Side-chain swaps in a minibinder against an HxlR family regulator

The target is an HxlR family transcriptional regulator from Halobacteria, or possibly one domain of it. Its site is mostly helical, with nonpolar patches set among histidines and charged side chains, and loops supply the rest.

Target sequence: MGMTDSIHNAEKTEASTLVDSAEDKYLGVGEKRELFNLLGRAHTMEIIHVFVHDPGPWRFNELREVLDVSQNTLSARLSELLEANLLTRQSYDEIPPRVEYRATEKLTDLRPMFQHLSEWAEQYNH

Starting binder, 63 residues: MTDLEKFLIVFLAVLGPAENKYFATLEEVARKAKSEEEARRKSRALIREFHRIIWEGMRKLDQ

Structure prediction before any mutation:
């Protein structure tokens, strides 16, 4: 009477293994989506490009002069870049306070990507 | 078209061949400047001009 039980137990293993790792490999997708949403917003790539070439310190009005962008838009983008750890903000104890923005290593490590992408485009631009 | 797409198109089409010269020019400006203030001022003038080129290209994509 034991032969049927052995066959029945062997069949259940395959289905359960197909699901085991799916959830773990998707844990980073939300973070990557948030990054690409930021990169797609108005002026984000322009600001990153500025900081790739000059990591700072930059004051808010100095950035406005280079970027020709509204105060509200620049303020929102800088806050988002701070949250993404692409910039840091330093406030100096003055009256009124002096505030400076600087690129992080996370931002400046994008420089080789721009250089490589440019070389690729030039090589294959026909 | 998103701003990311416009930026990348203009970057690849217009600034791609010049990007390494752009970095080299900024380094030369910093090296030759008589003070940190002069280096910053000259470097930022160049950055403003490069941004103007990108902005003009992105605007043309809207037409």
């Amino acid at each position: 009477m034991g032969m049927t039980d052995s066959i029945h137990n062997a069949e259940k293993t395959e289905a359960s293994t197909l699901v085991d790792s799916a959830e773990d490999k998707y844990l980073g997708v939300g973070e990557k989506r948030e990054l690409f949403n930021l990169l797609g917003r108005a002026h984000t790539m322009e600001i990153i490009h500025v900081f790739v070439h000059d990591p700072g310190p930059w004051r808010f009005n100095e950035l406005r002069e280079v970027l020709d962008v509204s105060q509200n838009t620049l303020s929102a983008r800088l806050s988002e870049l701070l949250e993404a750890n692409l910039l840091t903000r330093q406030s100096y104890d003055e009256i009124p306070p002096r505030v400076e923005y600087r690129a992080t290593e996370k931002l400046t490590d994008l420089r080789p990507m721009f250089q490589h992408l440019s070389e690729w485009a030039e090589q294959y631009n026909h | 078209m998103t701003d990311l797409e416009k930026f990348l198109i203009v970057f690849l089409a217009v600034l791609g061949p010049a990007e390494n010269k752009y970095f080299a020019t900024l380094e030369e400006v910093a090296r030759k400047a008589k003070s940190e203030e002069e280096a910053r001022r000259k470097s930022r003038a160049l950055i403003r001009e490069f941004h103007r080129i990108i902005w003009e290209g992105m605007r043309k994509l809207d037409q």

Helix 1 of the binder runs across the target's Met45, His49, His53 and Phe114, while helix 2 meets the target's Asp54, Glu62 and Val66. Each mutant is made from the working design, the best sequence so far, and compared with it. All structures and outcomes here come from computed predictions, and none from measurement.

1. What does the double swap I47Y/R48F on helix 2 do? The mutant scores about level with the starting design. The binder's Ile47 lies against target Val50, His53 and Asp54; tyrosine gives up Asp54, reaches Val66 and hydrogen-bonds to His49. Next door, phenylalanine keeps the arginine's contact with target Val66 and adds Glu65. The added contacts bring no net gain, and either swap could be masking the other's effect. Neither is kept.

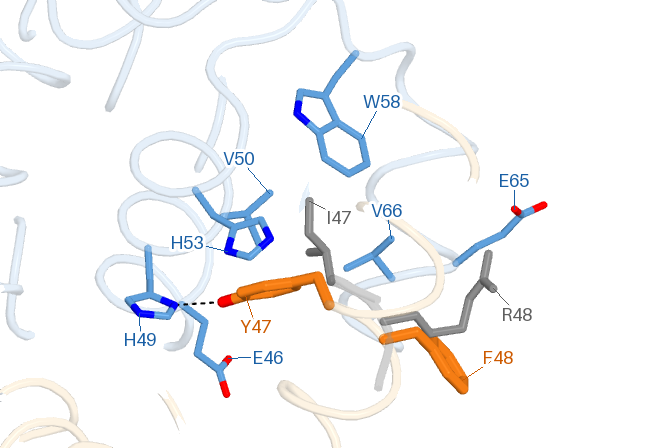
I47Y/R48F near target His49, Val50, His53, Glu65 and Val66, with old side chains in gray, new ones in orange and target residues in blue. Only one of the repeated predictions is pictured each time, with dashes for its possible hydrogen bonds; the discussion ignores those that don't recur across predictions.

2. How does F7M on helix 1 fare? It scores below the working design. The binder's Phe7 sits among target Met45, Glu46, His49 and Phe114, whereas the methionine mutant cannot be placed reliably on the target. A flat, rigid ring probably fills this space better than a flexible chain, so Phe7 stays.

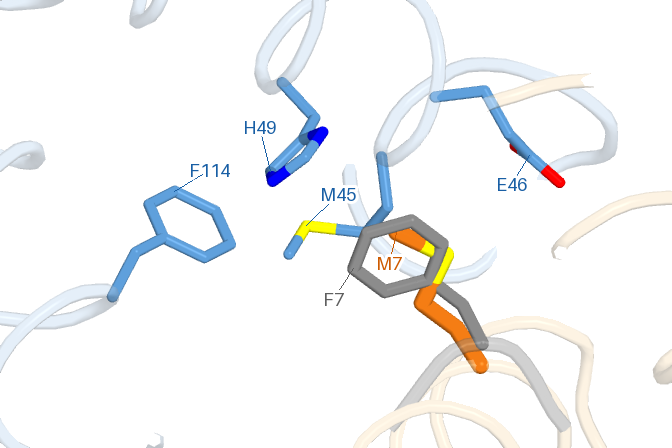
F7M among target Met45, Glu46, His49 and Phe114.

3. What follows from R48K, which exchanges one positive side chain for another on helix 2? The modelled interface improves. Arginine touches target Val66, and lysine touches both Val66 and Glu65. On helix 1, the binder's Glu19 and Asn20 gain backbone hydrogen bonds to target Ser118. Since the charge is unchanged, the slimmer tip of lysine may let the binder settle more favorably. Lys48 enters the working design.

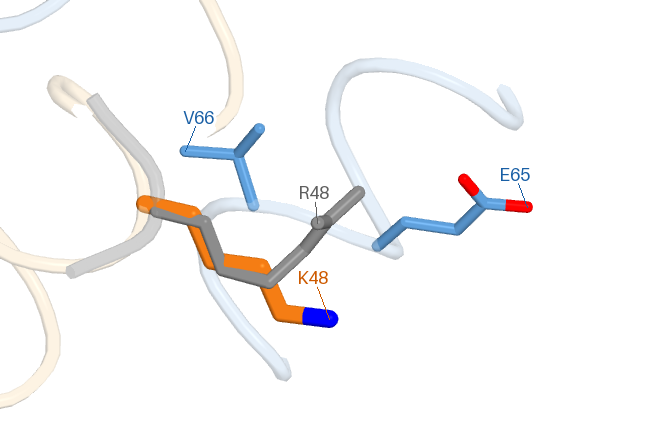
R48K beside target Glu65 and Val66.

4. What happens when G16N adds a side chain midway along helix 1? The modelled interface deteriorates sharply. In the working design, the backbone of Gly16 hydrogen-bonds to target Ser118. With asparagine, the prediction finds no dependable arrangement of the complex. Glycine lets helices approach closely, and there is probably too little room here for an amide side chain. The swap is dropped.

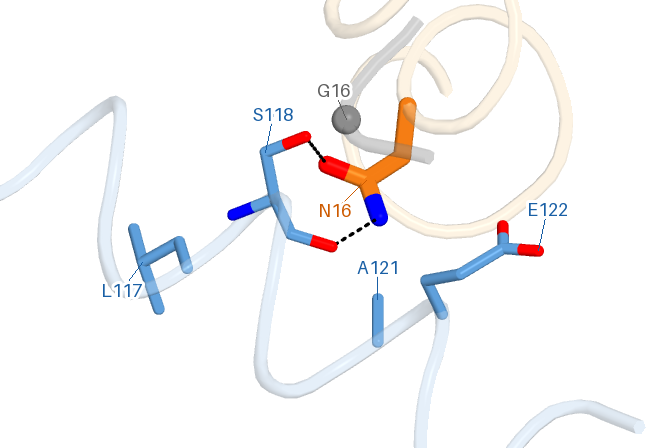
G16N facing target Leu117, Ser118, Ala121 and Glu122.

5. How does the smaller swap G16S compare? This mutant scores below the working design. Serine rests against target Ser118, but the glycine's backbone hydrogen bond is gone. The binder's Glu19 also loses its bond to Ser118, and its Pro17 leaves target Ala121. Even a small side chain appears to push the helices apart, and glycine is retained.

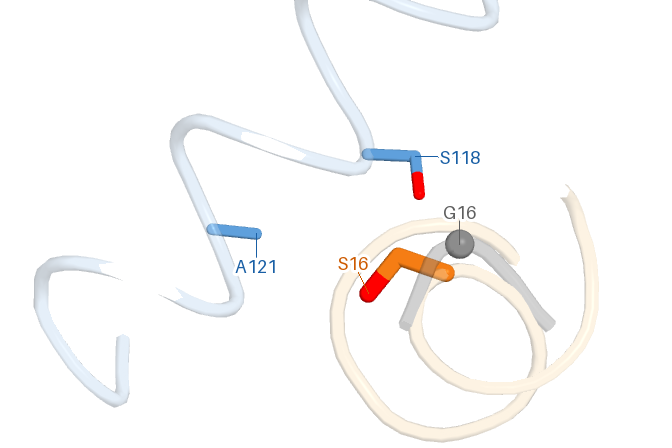
G16S next to target Ser118 and Ala121.

6. Does removing a hydroxyl from helix 1 with Y22F matter? It does: the mutant scores above the working design. The binder's Tyr22 only grazes target His53, while phenylalanine makes fuller contact, perhaps because the plain ring fits more closely. The binder's His51 also shifts from target Glu46 and Leu67 to His49 and Val50, and its Glu19 loses the backbone bond to target Ser118. Phe22 is carried forward.

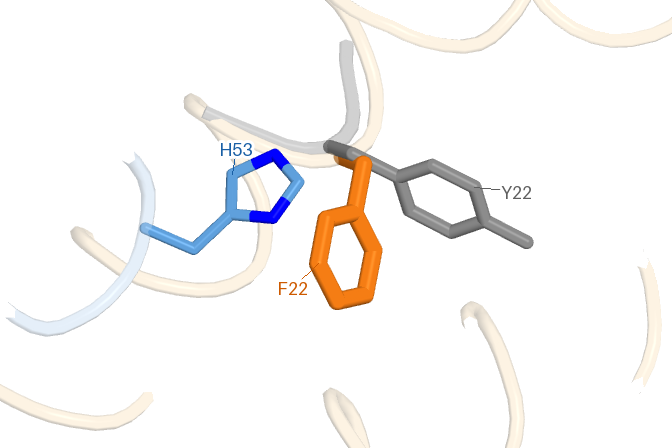
Y22F alongside target His53.

7. What does G16Q do, with its longer amide side chain? The mutant scores far below the working design. Where the binder's Gly16 makes its backbone bond to target Ser118, glutamine leaves the docking too uncertain to read contacts from. Extra length and flexibility seem to offer no escape from the crowding, so Gly16 remains.

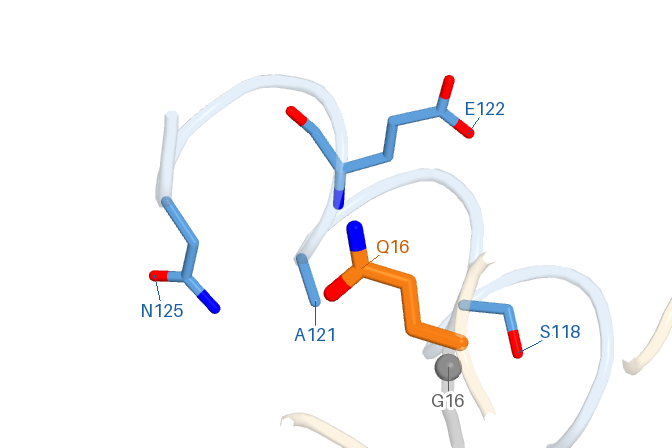
G16Q opposite target Ser118, Ala121, Glu122 and Asn125.

8. How does the interface respond to W55R, toward the end of helix 2? It improves in the model. The binder's Trp55 simply leans on target Asp68. Arginine keeps that contact, forms a salt bridge with the same residue and hydrogen-bonds to the backbone of target Val66 and Leu67. A positive hydrogen-bond donor plausibly suits this acidic loop and its backbone carbonyls. Although the binder's Lys48 loses touch with target Glu65, the mutant becomes the working design.

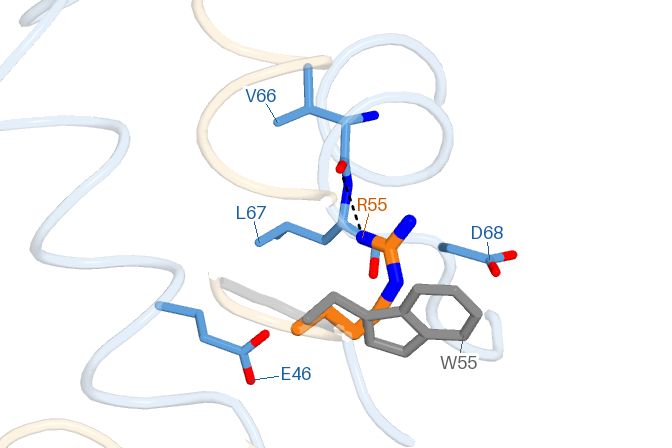
W55R near target Val66, Leu67 and Asp68.

9. What is the effect of F23L on helix 1? The modelled interface deteriorates badly. The binder's Phe23 spans target Val52, His53, Arg111 and Gln115, linking two helices of the site. Leucine holds only His53 and Gln115, and the binder's Asn20 loses its hydrogen bond to the backbone of that glutamine. Both side chains are nonpolar, so the ring's reach and shape are the likely difference. Phe23 stays.

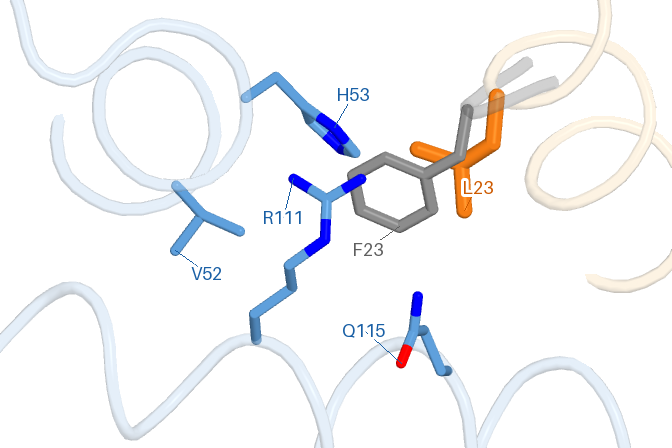
F23L amid target Val52, His53, Arg111 and Gln115.

10. What comes of adding hydroxyls to two helix 1 rings with F7Y/F11Y? The pair scores above the working design. At binder position 7, tyrosine keeps target Met45 and His49, trades Phe114 for Glu46 and hydrogen-bonds to His49. At position 11, it keeps target Phe114 and Leu117 and adds His49. Rings with polar tips may suit this border between nonpolar and polar surface. Both swaps are kept, though neither can be credited separately.

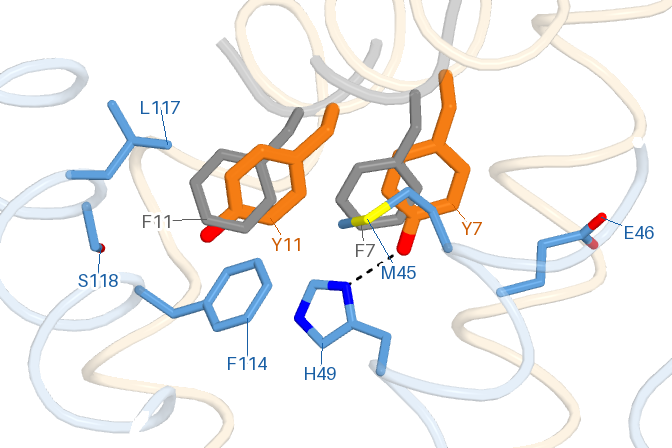
F7Y/F11Y with target Met45, Glu46, His49, Phe114 and Leu117.

11. Does trimming a helix 1 side chain with L12A change anything? Yes, the modelled interface deteriorates. The binder's Leu12 lies against target Leu117, whereas alanine merely brushes Ala121. A methyl group is probably too short to maintain the nonpolar contact, and the working design keeps leucine.

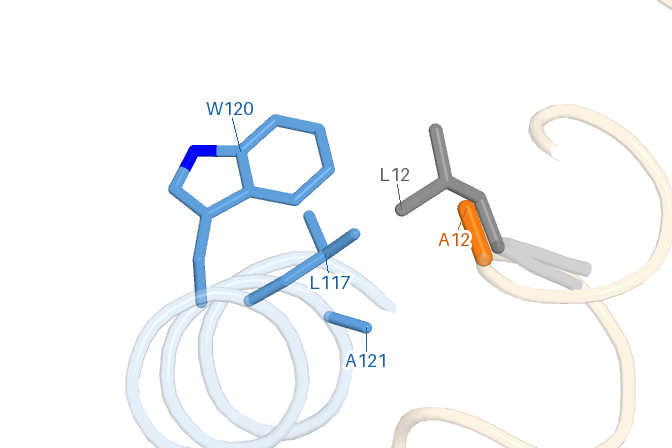
L12A near target Leu117, Trp120 and Ala121.

12. What about E27D, which shortens an acidic side chain late in helix 1? The modelled interface is essentially unchanged. Glutamate and aspartate each form a salt bridge with target Arg111, and no other contact shifts. The long, flexible arginine can presumably meet either one. With nothing gained, the binder retains Glu27.

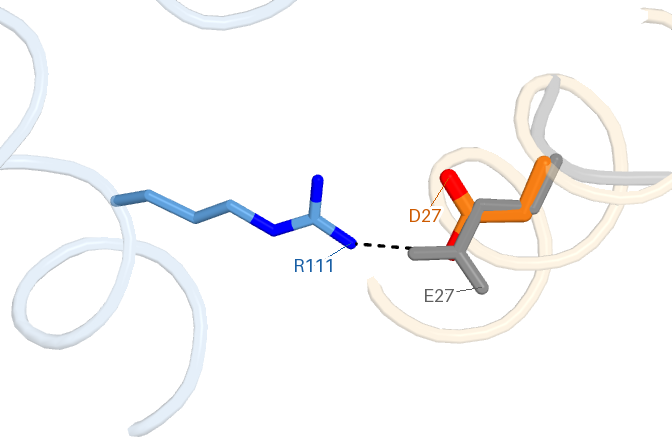
E27D facing target Arg111.

13. How does R55L, a nonpolar swap on helix 2, perform? It scores below the working design. Leucine touches target Leu67 and Asp68, but its side chain cannot make the arginine's hydrogen bonds to the backbone of target Val66 and Leu67. Packing alone seems a poor substitute for polar interactions at this loop, and the swap is set aside.

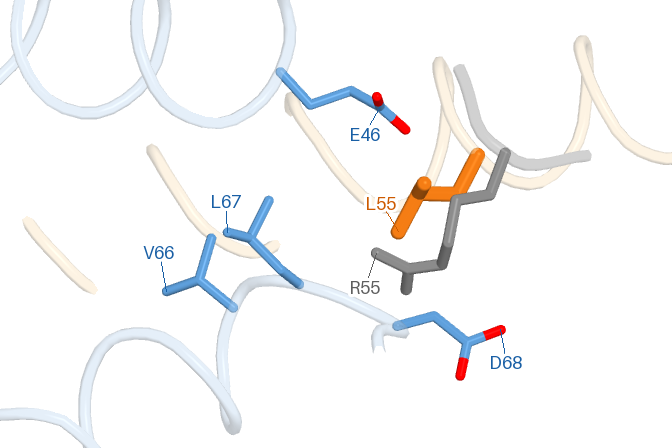
R55L beside target Val66, Leu67 and Asp68.

14. Where does R55Y rank, with a ring and a hydroxyl at that position? This mutant also scores below the working design. Tyrosine hydrogen-bonds to target His43 and contacts Glu46, Leu67 and Asp68 as well, but the arginine's bonds to the target backbone are lost. Like tryptophan and leucine, it lacks both those bonds and a positive charge, which may count for more than broad contact. The binder keeps Arg55.

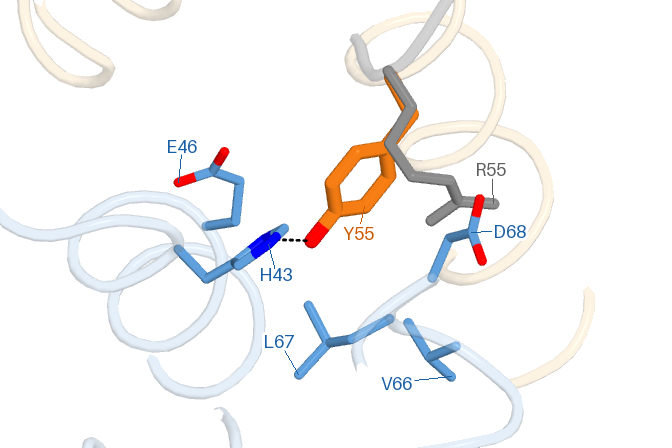
R55Y among target His43, Glu46, Leu67 and Asp68.

15. What happens when L12Y places a larger side chain on helix 1? The modelled interface deteriorates. Tyrosine leaves target Leu117 for Trp120, Ala121 and Asn125, with a backbone hydrogen bond to that asparagine. These partners near the end of the target chain apparently do not make up for the leucine-to-leucine fit, so the binder's Leu12 stays.

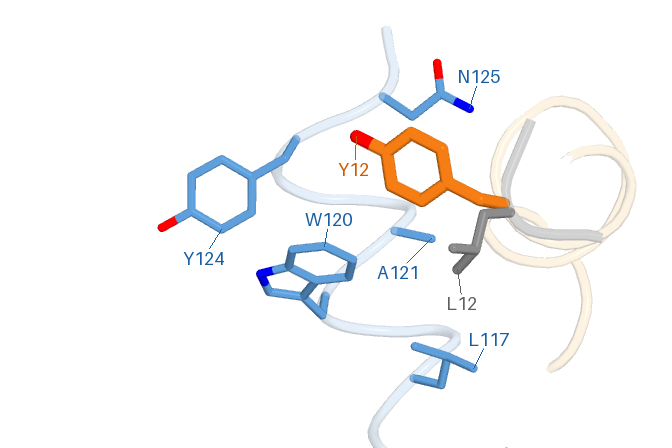
L12Y with target Leu117, Trp120, Ala121 and Asn125.

16. What does D3Y do at the start of helix 1? The mutant scores above the working design. The binder's Asp3 touches only target Ala42. Tyrosine lies along target Arg41, Ala42, His43, Met45 and Glu46, hydrogen-bonding to the backbone of His43 and Glu46 and to the Glu46 side chain. The ring probably covers surface that aspartate cannot reach while its hydroxyl anchors it. The binder's Leu4 loses contact with target Leu39, but Tyr3 is adopted.

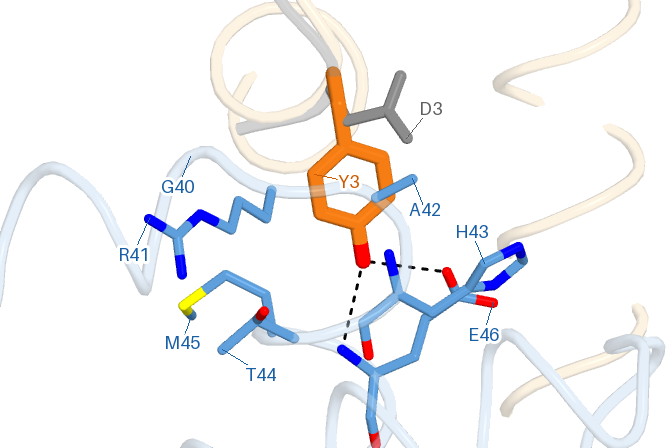
D3Y alongside target Arg41, Ala42, His43, Met45 and Glu46.

17. How does the bulky swap L12W fare? It scores below the working design and is not kept. Tryptophan meets target Trp120 in place of Leu117. Alanine and tyrosine give up the same contact, which suggests that binder position 12 depends more on fitting against target Leu117 than on sheer size.

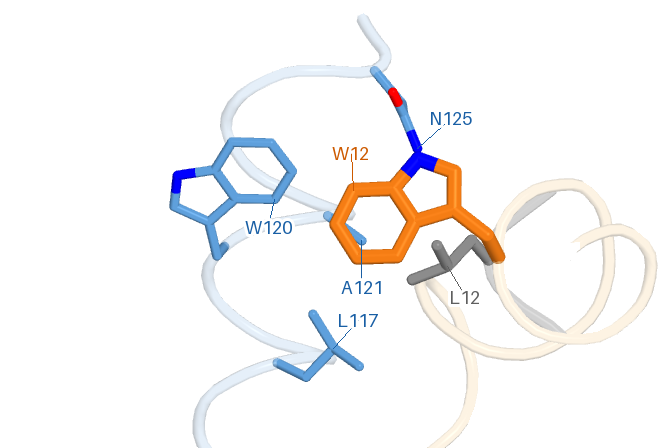
L12W near target Leu117, Trp120, Ala121 and Asn125.

The best design overall carries D3Y/F7Y/F11Y/Y22F/R48K/W55R. It scores far above the starting design, and its interface is predicted with confidence.

Its sequence: MTYLEKYLIVYLAVLGPAENKFFATLEEVARKAKSEEEARRKSRALIKEFHRIIREGMRKLDQ

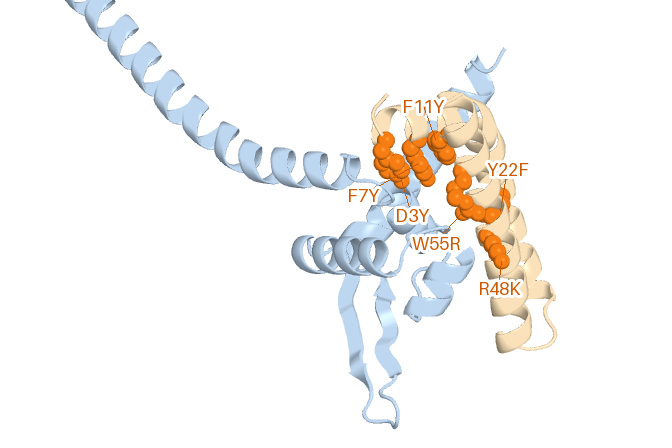
The whole final complex, with the target in pale blue, the binder in pale orange and the side chains changed by D3Y/F7Y/F11Y/Y22F/R48K/W55R as orange spheres.

Against this target, the predictions favor an aromatic face on binder helix 1. Tyrosine suits position 3, where it can hydrogen-bond to target His43 and Glu46, and positions 7 and 11, tested as a pair, beside target His49. Phenylalanine suits positions 22 and 23, around target His53. Between these groups, the models prefer leucine at 12 against target Leu117 and glycine at 16 against target Ser118. Either acidic side chain serves at 27, opposite target Arg111.

On helix 2, they favor lysine at 48 near target Glu65 and Val66, and arginine at 55, which in the final model bonds to the backbone of target Val66 and rests on Asp68. The binder's Arg44 forms salt bridges with target Asp54 and Glu62, though no mutant tests it. The swaps to avoid most, by these predictions, are an amide side chain at 16 and leucine at 23. Also disfavored are serine at 16, methionine at 7, alanine or a large ring at 12, and the uncharged side chains tried at 55.